The target is Repressor of toxins (Rot), a staphylococcal regulator of virulence genes.

Target sequence: MSERNQNISDLILLDNIQKNINVIFNNIEDKFQIEKEEFLTLVVLWDKGTMSLKELDEYIDIKPYKRTRLYNNLVKKGWIKKSRPENDERTVIIEVNKDQINEKNELIAFACEEIKKRKNEFQEQFNSIVETCNI

The binding site is a long, largely helical surface. Target residues such as Leu14, Ile21, Phe39, Ile115 and Phe126 give it a nonpolar character, interrupted by Gln18 and Lys36, while Glu3, Arg4 and Asn7 form a polar patch at one end. The binder is a 77-residue miniprotein that meets this surface with two helices and the loop between them.

Starting binder sequence: NKPRLQARLRRLLRRLFRLKDAFFEAMPKVPDAEDGDNSPEAVKAPLYFSSLLDAIDDTFTSLISVLKQLDAIDDAQ

Predicted complex (target, then binder):
């Protein structure tokens, strides 16, 4: 097989594996109406707890121009609450909406199940990278 | 140039397989209900495996980009 044909074959393989990995995030989005970045933001808040908006911005690896819409969407969907401390209108505090504990548990369980049921397929796909790609 | 891209490809593959190993190691640690142990070395499955999948996705994007560049060089021969 020519070197160019091998490169094209490798590209197709890697693209297919990446799409399969993203199926998990797409299925979360479809079931819970939550985008990948919104989900990852919630995971930070569930792990770290209540924090200021400035602190949260330090944990999140998304473009600044997307952050305001992302936080507003999470508030609109009922996942988080914003508040301002008494006598400090400049500080915004972000906390998870504790009334959403059942929805949180359902989301986590769904995400975990999506991962578990694809475990063997992912293992086979990663093994095929070693066996197929001449790299 | 081609040798630099090939070296970067090898580094990205090593990163991919380290992330893959961490991902499959984390799989049995997916949280059960009401586990009170949240120690720093304990894998909190929602954060840890989600972060791993995102890192793996980013690594695939970089791998695909490097392969496209290598293909462009080979096509110009």
């Amino acid at each position: 097989m020519s070197e160019r044909n091998q490169n094209i074959s490798d590209l197709i393989l890697l693209d297919n594996i990446q799409k399969n990995i993203n199926v998990i995030f797409n299925n979360i989005e479809d079931k819970f109406q939550i985008e990948k970045e919104e989900f990852l933001t919630l995971v930070v808040l569930w792990d770290k707890g209540t924090m200021s908006l400035k602190e949260l911005d330090e944990y999140i690896d998304i473009k600044p121009y997307k952050r305001t819409r992302l936080y507003n969407n999470l508030v609109k969907k009922g996942w988080i609450k914003k508040s301002r401390p008494e006598n400090d209108e400049r500080t915004v505090i972000i906390e998870v909406n504790k009334d959403q504990i059942n929805e949180k548990n359902e989301l986590i369980a769904f995400a975990c199940e999506e991962i578990k049921k694809r475990k063997n397929e992912f293992q086979e796909q990663f093994n095929s990278i070693v066996e197929t790609c001449n790299i | 140039n081609k040798p630099r891209l090939q070296a970067r490809l090898r580094r990205l593959l090593r990163r991919l397989f380290r992330l893959k190993d961490a991902f499959f190691e984390a799989m049995p640690k997916v949280p059960d209900a009401e586990d009170g142990d949240n120690s720093p070395e304990a894998v909190k499955a929602p954060l840890y495996f989600s972060s791993l999948l995102d890192a793996i996705d980013d690594t695939f994007t970089s791998l695909i980009s490097v392969l496209k560049q290598l293909d462009a060089i080979d096509d110009a021969q």

All structures and binding effects here are computed rather than measured, so they may be mistaken. Each mutant is compared with the template, the best design up to that point.

## Mutant 1: D54I

With D54I, in the binder's second helix, predicted binding is stronger. Asp54 forms a salt bridge with target Lys36 and lies against Leu40. Isoleucine gives up the bridge but reaches target Phe39 and Val43 as well as Leu40, a nonpolar patch that probably suits a hydrocarbon better than a carboxylate. Binder Asp57 still pairs with the lysine. This mutant becomes the template.

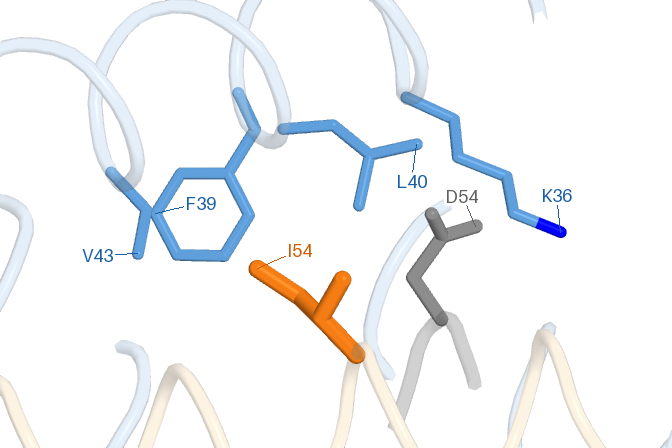
D54I, with the old side chain in gray, the new one in orange, and target Lys36, Phe39, Leu40 and Val43 in blue. Throughout, dashed lines are the polar contacts of just the one model drawn; a bond that most other predictions lack is treated as absent in the text.

## Mutant 2: D57G

One turn along the helix, D57G sends computed binding sharply down. Asp57 hydrogen-bonds to target Gln18, pairs with Lys36, and rests against Ile21 and Phe25. Glycine only grazes Gln18 and Ile21. The missing polar bonds are a likely cause, and glycine's flexibility may also unsettle the helix. The template keeps Asp57.

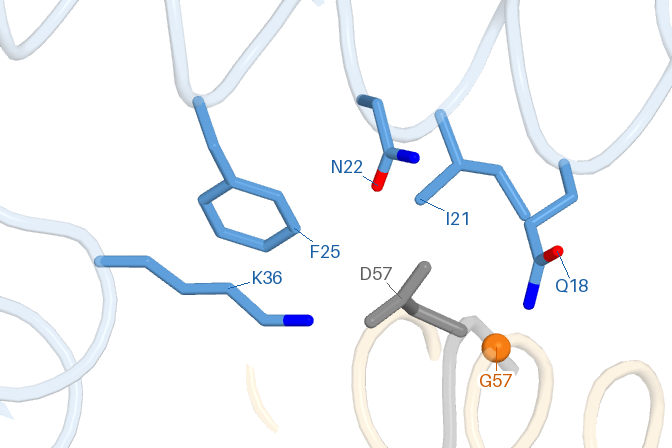
D57G beside target Gln18, Ile21, Asn22, Phe25 and Lys36.

## Mutant 3: L70Y

L70Y, late in the second helix, leaves predicted binding about the same. Leu70 hardly reaches target Asn7, whereas tyrosine lies against it and hydrogen-bonds to Glu3. A bond at this polar end may gain little because water can satisfy the same groups. Leu70 stays.

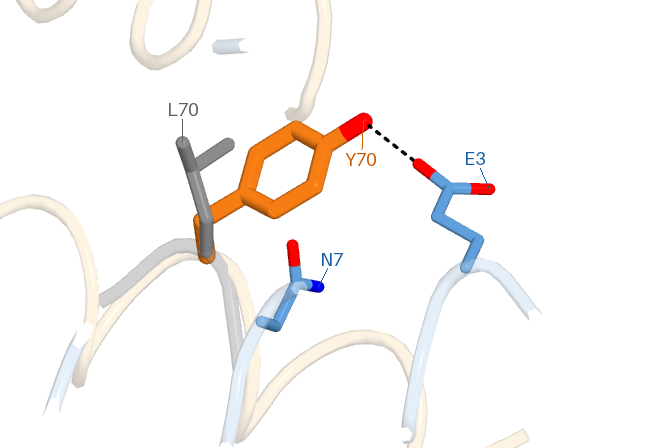
L70Y with target Glu3 and Asn7.

## Mutant 4: D57S

Predicted binding is much weaker with D57S. Serine can hydrogen-bond to target Lys36, but it lacks aspartate's charge and loses the contacts with Gln18, Ile21 and Phe25. Since serine and glycine both fare badly, glycine's flexibility cannot be the whole explanation, and the position seems to need aspartate's reach, charge or both. The change is dropped.

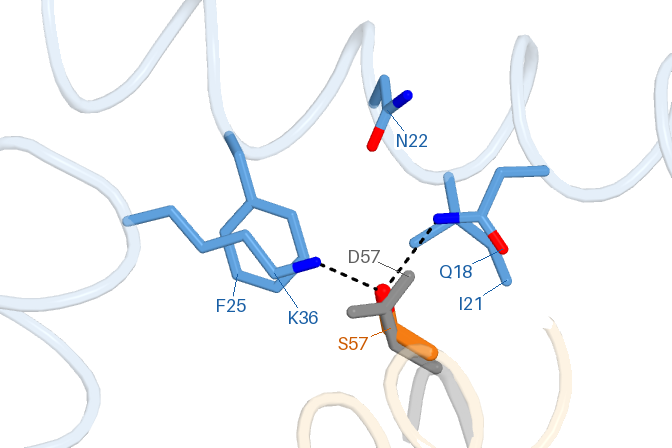
D57S among target Gln18, Ile21, Asn22, Phe25 and Lys36.

## Mutant 5: L13F

In the first helix, L13F makes computed binding go up. Leu13 touches Ile135, the target's last residue, while phenylalanine meets Leu14, Ile129 and Cys133. The larger ring thus spans target segments that are distant in sequence, and plausibly fills the nonpolar space between them better. L13F joins D54I in the template.

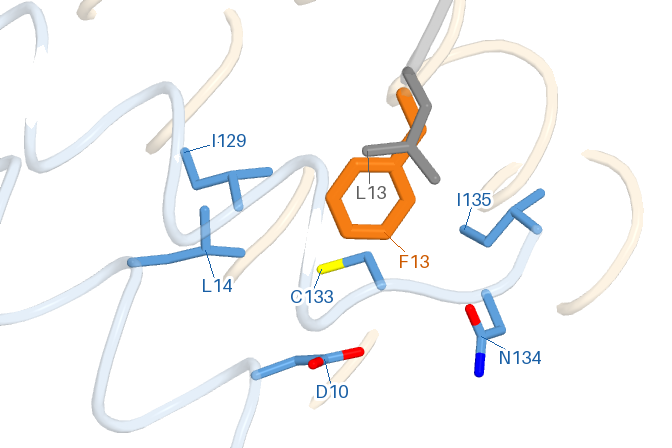
L13F near target Leu14, Ile129, Cys133 and Ile135.

## Mutant 6: Q6N

Q6N, early in the first helix, has little effect on predicted binding. Gln6 hydrogen-bonds to target Glu3, and asparagine, one carbon shorter, only brushes it. As with L70Y, a bond to this glutamate appears to be worth little. The template retains Gln6.

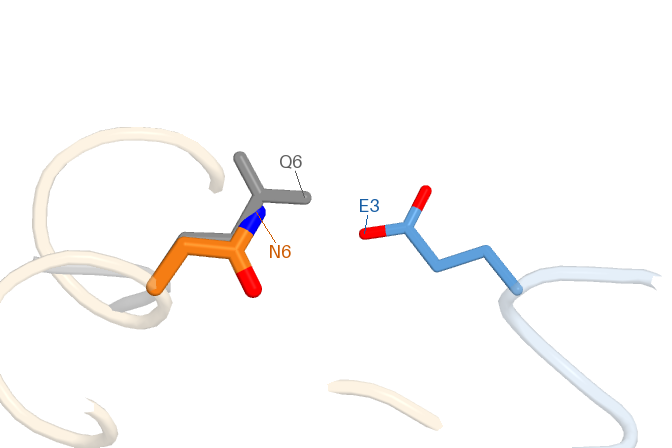
Q6N next to target Glu3.

## Mutant 7: F60Y

Computed binding falls steeply with F60Y, in the middle of the second helix. Phe60 sits among target Leu14, Ile17, Gln18, Ile21, Phe126 and Ile129, and tyrosine keeps all of these except Gln18. Elsewhere, binder Gln6 and Met27 lose contact with target Glu3 and Lys116, respectively. The likely problem is the added hydroxyl, which needs both room and a polar partner in a mostly nonpolar pocket. Phe60 remains.

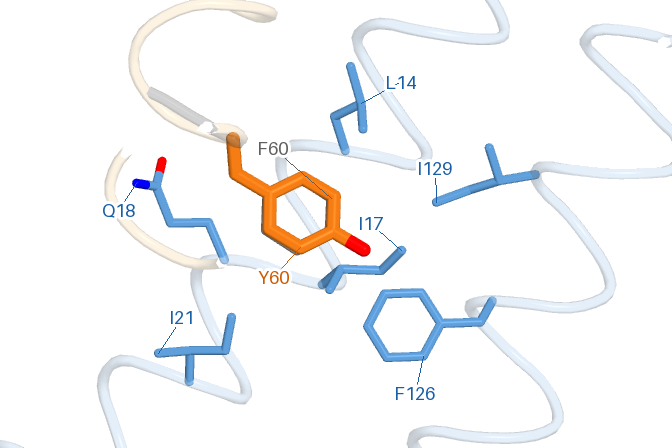
F60Y surrounded by target Leu14, Ile17, Gln18, Ile21, Phe126 and Ile129.

## Mutant 8: I56W

The second-helix change I56W gives weaker predicted binding. Ile56 touches target Phe126, and tryptophan adds Ile21 and Phe122, so the contacts alone do not explain the decline. The bulky ring may crowd a region that is already well filled. The template keeps Ile56.

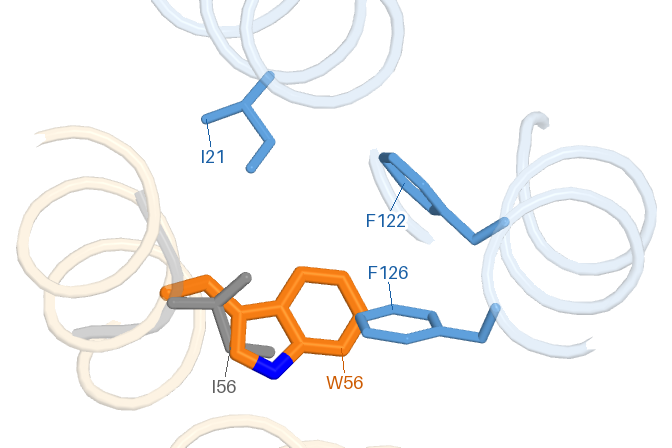
I56W with target Ile21, Phe122 and Phe126.

## Mutant 9: F24W

With F24W, in the first helix, computed binding holds steady. Both rings lie against target Phe122, Gln123 and Phe126, and tryptophan also reaches Lys119. Meanwhile, binder Leu16 loses target Phe126, and binder Phe23 shifts onto it from Phe122. Packing seems to be redistributed without net gain, and the change is not kept.

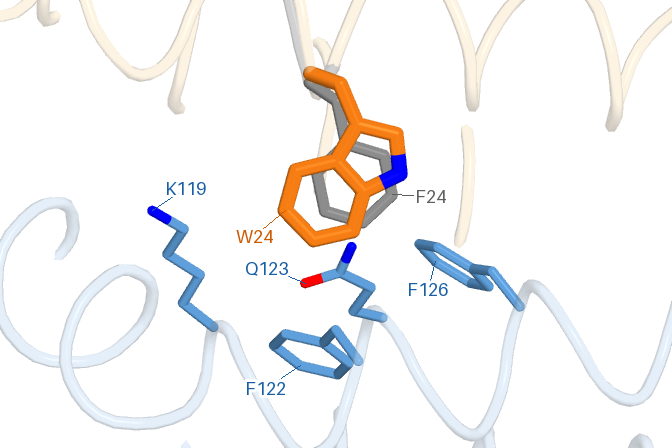
F24W beside target Lys119, Phe122, Gln123 and Phe126.

## Mutant 10: V43E

V43E, near the start of the second helix, makes no real difference to predicted binding. Neither valine nor glutamate holds a lasting contact with the target, so the new charge apparently finds no stable partner. Val43 stays.

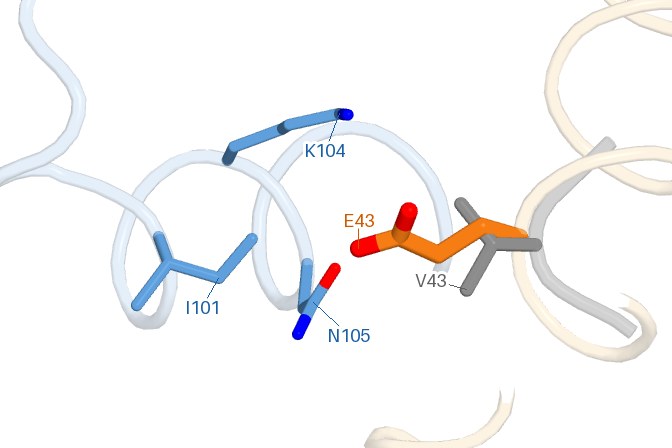
V43E with target Ile101, Lys104 and Asn105.

## Mutant 11: S50I

Predicted binding becomes stronger with S50I, in the second helix. The small, polar serine only skims target Phe39, Ile108, Ala111 and Cys112, whereas isoleucine settles against them all. Binder Val43 and Leu47 also gain contact with target Ile108, although Leu47 leaves target Val43 and Asp47. Filling a nonpolar hollow is the probable benefit, and S50I enters the template.

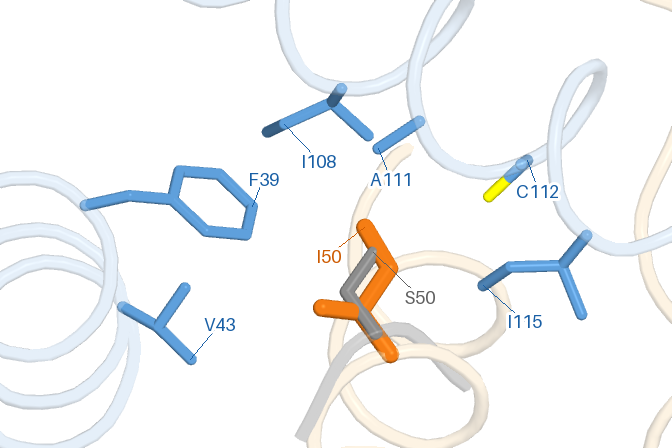
S50I among target Phe39, Ile108, Ala111 and Cys112.

## Mutant 12: P46K

P46K, a turn earlier in the same helix, raises computed binding. Pro46 makes only glancing contact with target Ile108 and Cys112. Lysine lies against both without forming a salt bridge, and Ala33 in the binder's loop gains a backbone hydrogen bond to target Glu113, while binder Asn38 loses its bond to target Asn105. The benefit may come from lysine's long hydrocarbon stem, from a backbone freed of proline's constraint, or both. The change is carried forward.

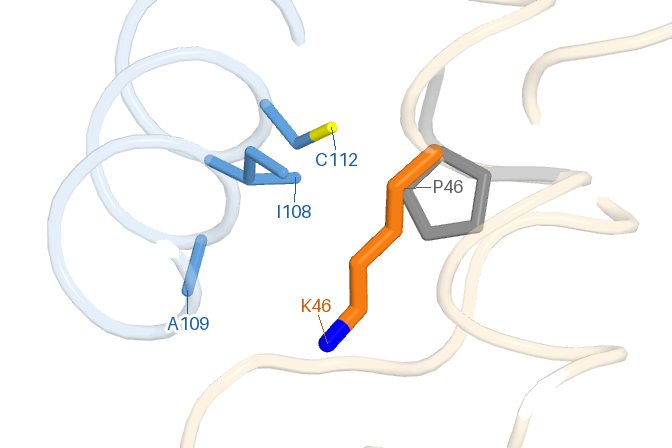
P46K alongside target Ile108, Ala109 and Cys112.

## Mutant 13: K68N

Computed binding is essentially unchanged by K68N, in the second helix. Lysine and asparagine each touch target Leu11, which suggests that this contact depends on neither length nor positive charge. The template retains Lys68.

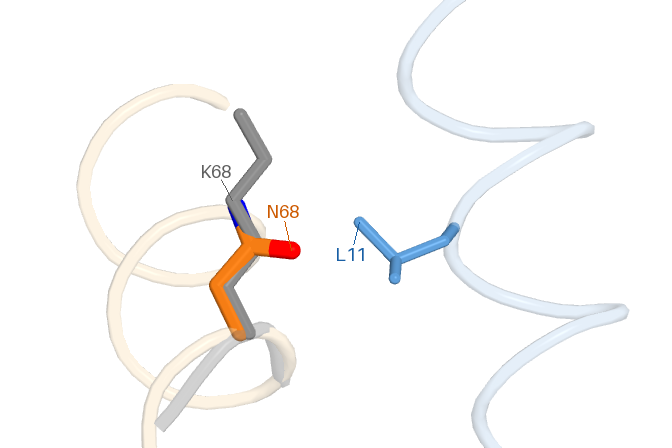
K68N next to target Leu11.

## Mutant 14: L67I

The neighboring change L67I leaves predicted binding roughly level. Leucine contacts target Asn7, Asp10 and Leu11, and its isomer loses Asp10. Binder Asp71 and Asp74 pick up contacts with target Asn7, so small gains and losses may cancel. Leu67 stays.

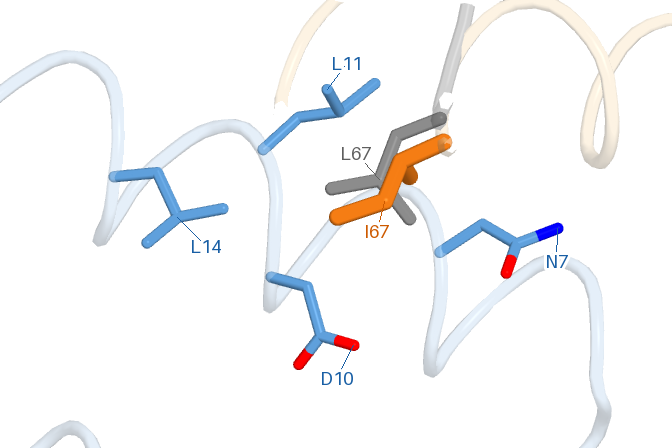
L67I near target Asn7, Asp10, Leu11 and Leu14.

## Mutant 15: F60V

With F60V, computed binding stays about where it was. Valine keeps target Leu14 and Gln18 but no longer reaches Ile17, Ile21, Phe126 or Ile129. New contacts may compensate, as binder Phe13 meets target Leu14 and binder Leu53 meets target Ile24 and Phe122. Alongside F60Y, tried on an earlier template, this suggests that the pocket accepts a smaller nonpolar group more readily than an added hydroxyl. Phe60 is retained.

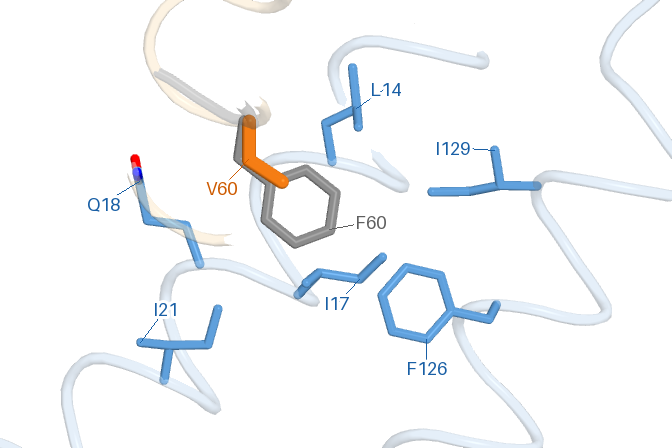
F60V with target Leu14, Ile17, Gln18, Ile21, Phe126 and Ile129.

## Mutant 16: I50L

Predicted binding scarcely moves with I50L. Leucine covers the same target residues as isoleucine: Phe39, Ile108, Ala111 and Cys112. Nonpolar bulk therefore seems to matter more here than where the side chain branches. The template keeps Ile50.

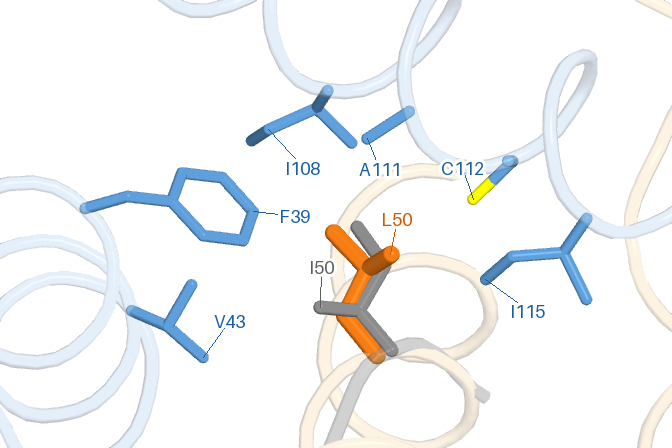
I50L beside target Phe39, Ile108, Ala111 and Cys112.

## Mutant 17: D75W

D75W, near the binder's C-terminus, brings no appreciable change in computed binding. Aspartate forms a salt bridge with target Arg4, and tryptophan rests against that residue instead. Either the two interactions are of similar value or neither contributes much. The change is not adopted.

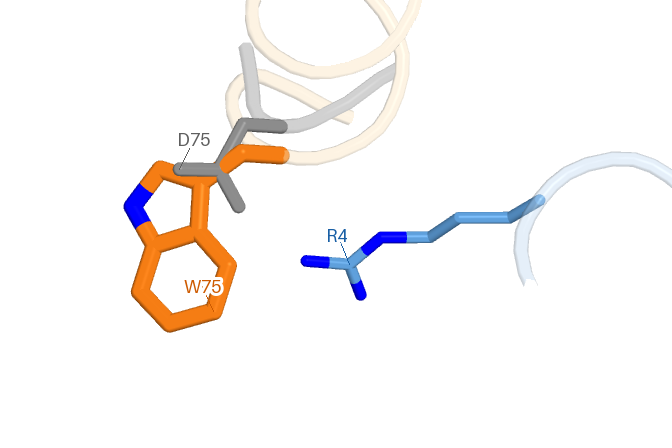
D75W next to target Arg4.

## The resulting design

The best design overall is L13F+P46K+S50I+D54I. Its predicted binding is much stronger than that of the starting binder, and its interface is modelled with confidence.

Final binder sequence: NKPRLQARLRRLFRRLFRLKDAFFEAMPKVPDAEDGDNSPEAVKAKLYFISLLIAIDDTFTSLISVLKQLDAIDDAQ

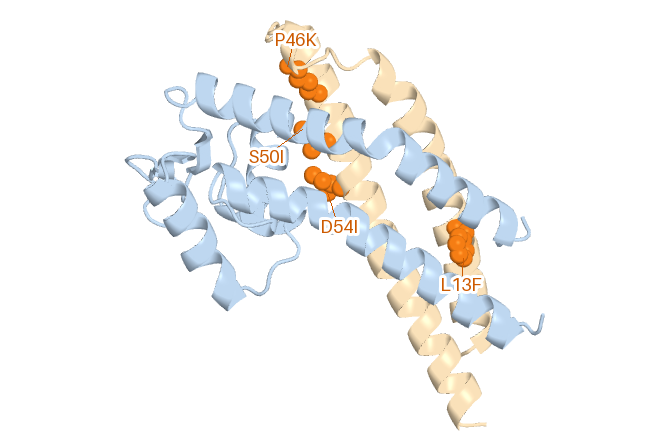
The whole final complex, with the target in pale blue, the binder in pale orange, and the side chains of L13F+P46K+S50I+D54I as orange spheres.

## What this target wants from a binder

The predictions favor a long nonpolar face around a polar anchor. That anchor is binder Asp57, which engages target Gln18 and Lys36. Beside it, aliphatic side chains are preferred: isoleucine at binder position 54 against target Leu40 and Val43, and isoleucine or leucine at position 50 against target Phe39, Ile108, Ala111 and Cys112. Lysine does better than proline at position 46, and position 60 calls for a nonpolar residue, with phenylalanine and valine performing similarly.

On the binder's first helix, phenylalanine is favored over leucine at position 13, near target Cys133. Binder Phe17, Phe23 and Phe24 cover the target's last helix, although only position 24 is varied here, and it also accepts tryptophan.

The changes to avoid, according to the predictions, are glycine or serine at binder position 57, tyrosine at 60 and tryptophan at 56. Those tried at positions 6, 43, 67, 68, 70 and 75 make little difference. Extra contacts alone do not ensure stronger predicted binding, and the gains come mainly where a side chain of suitable size meets a nonpolar patch that was poorly covered.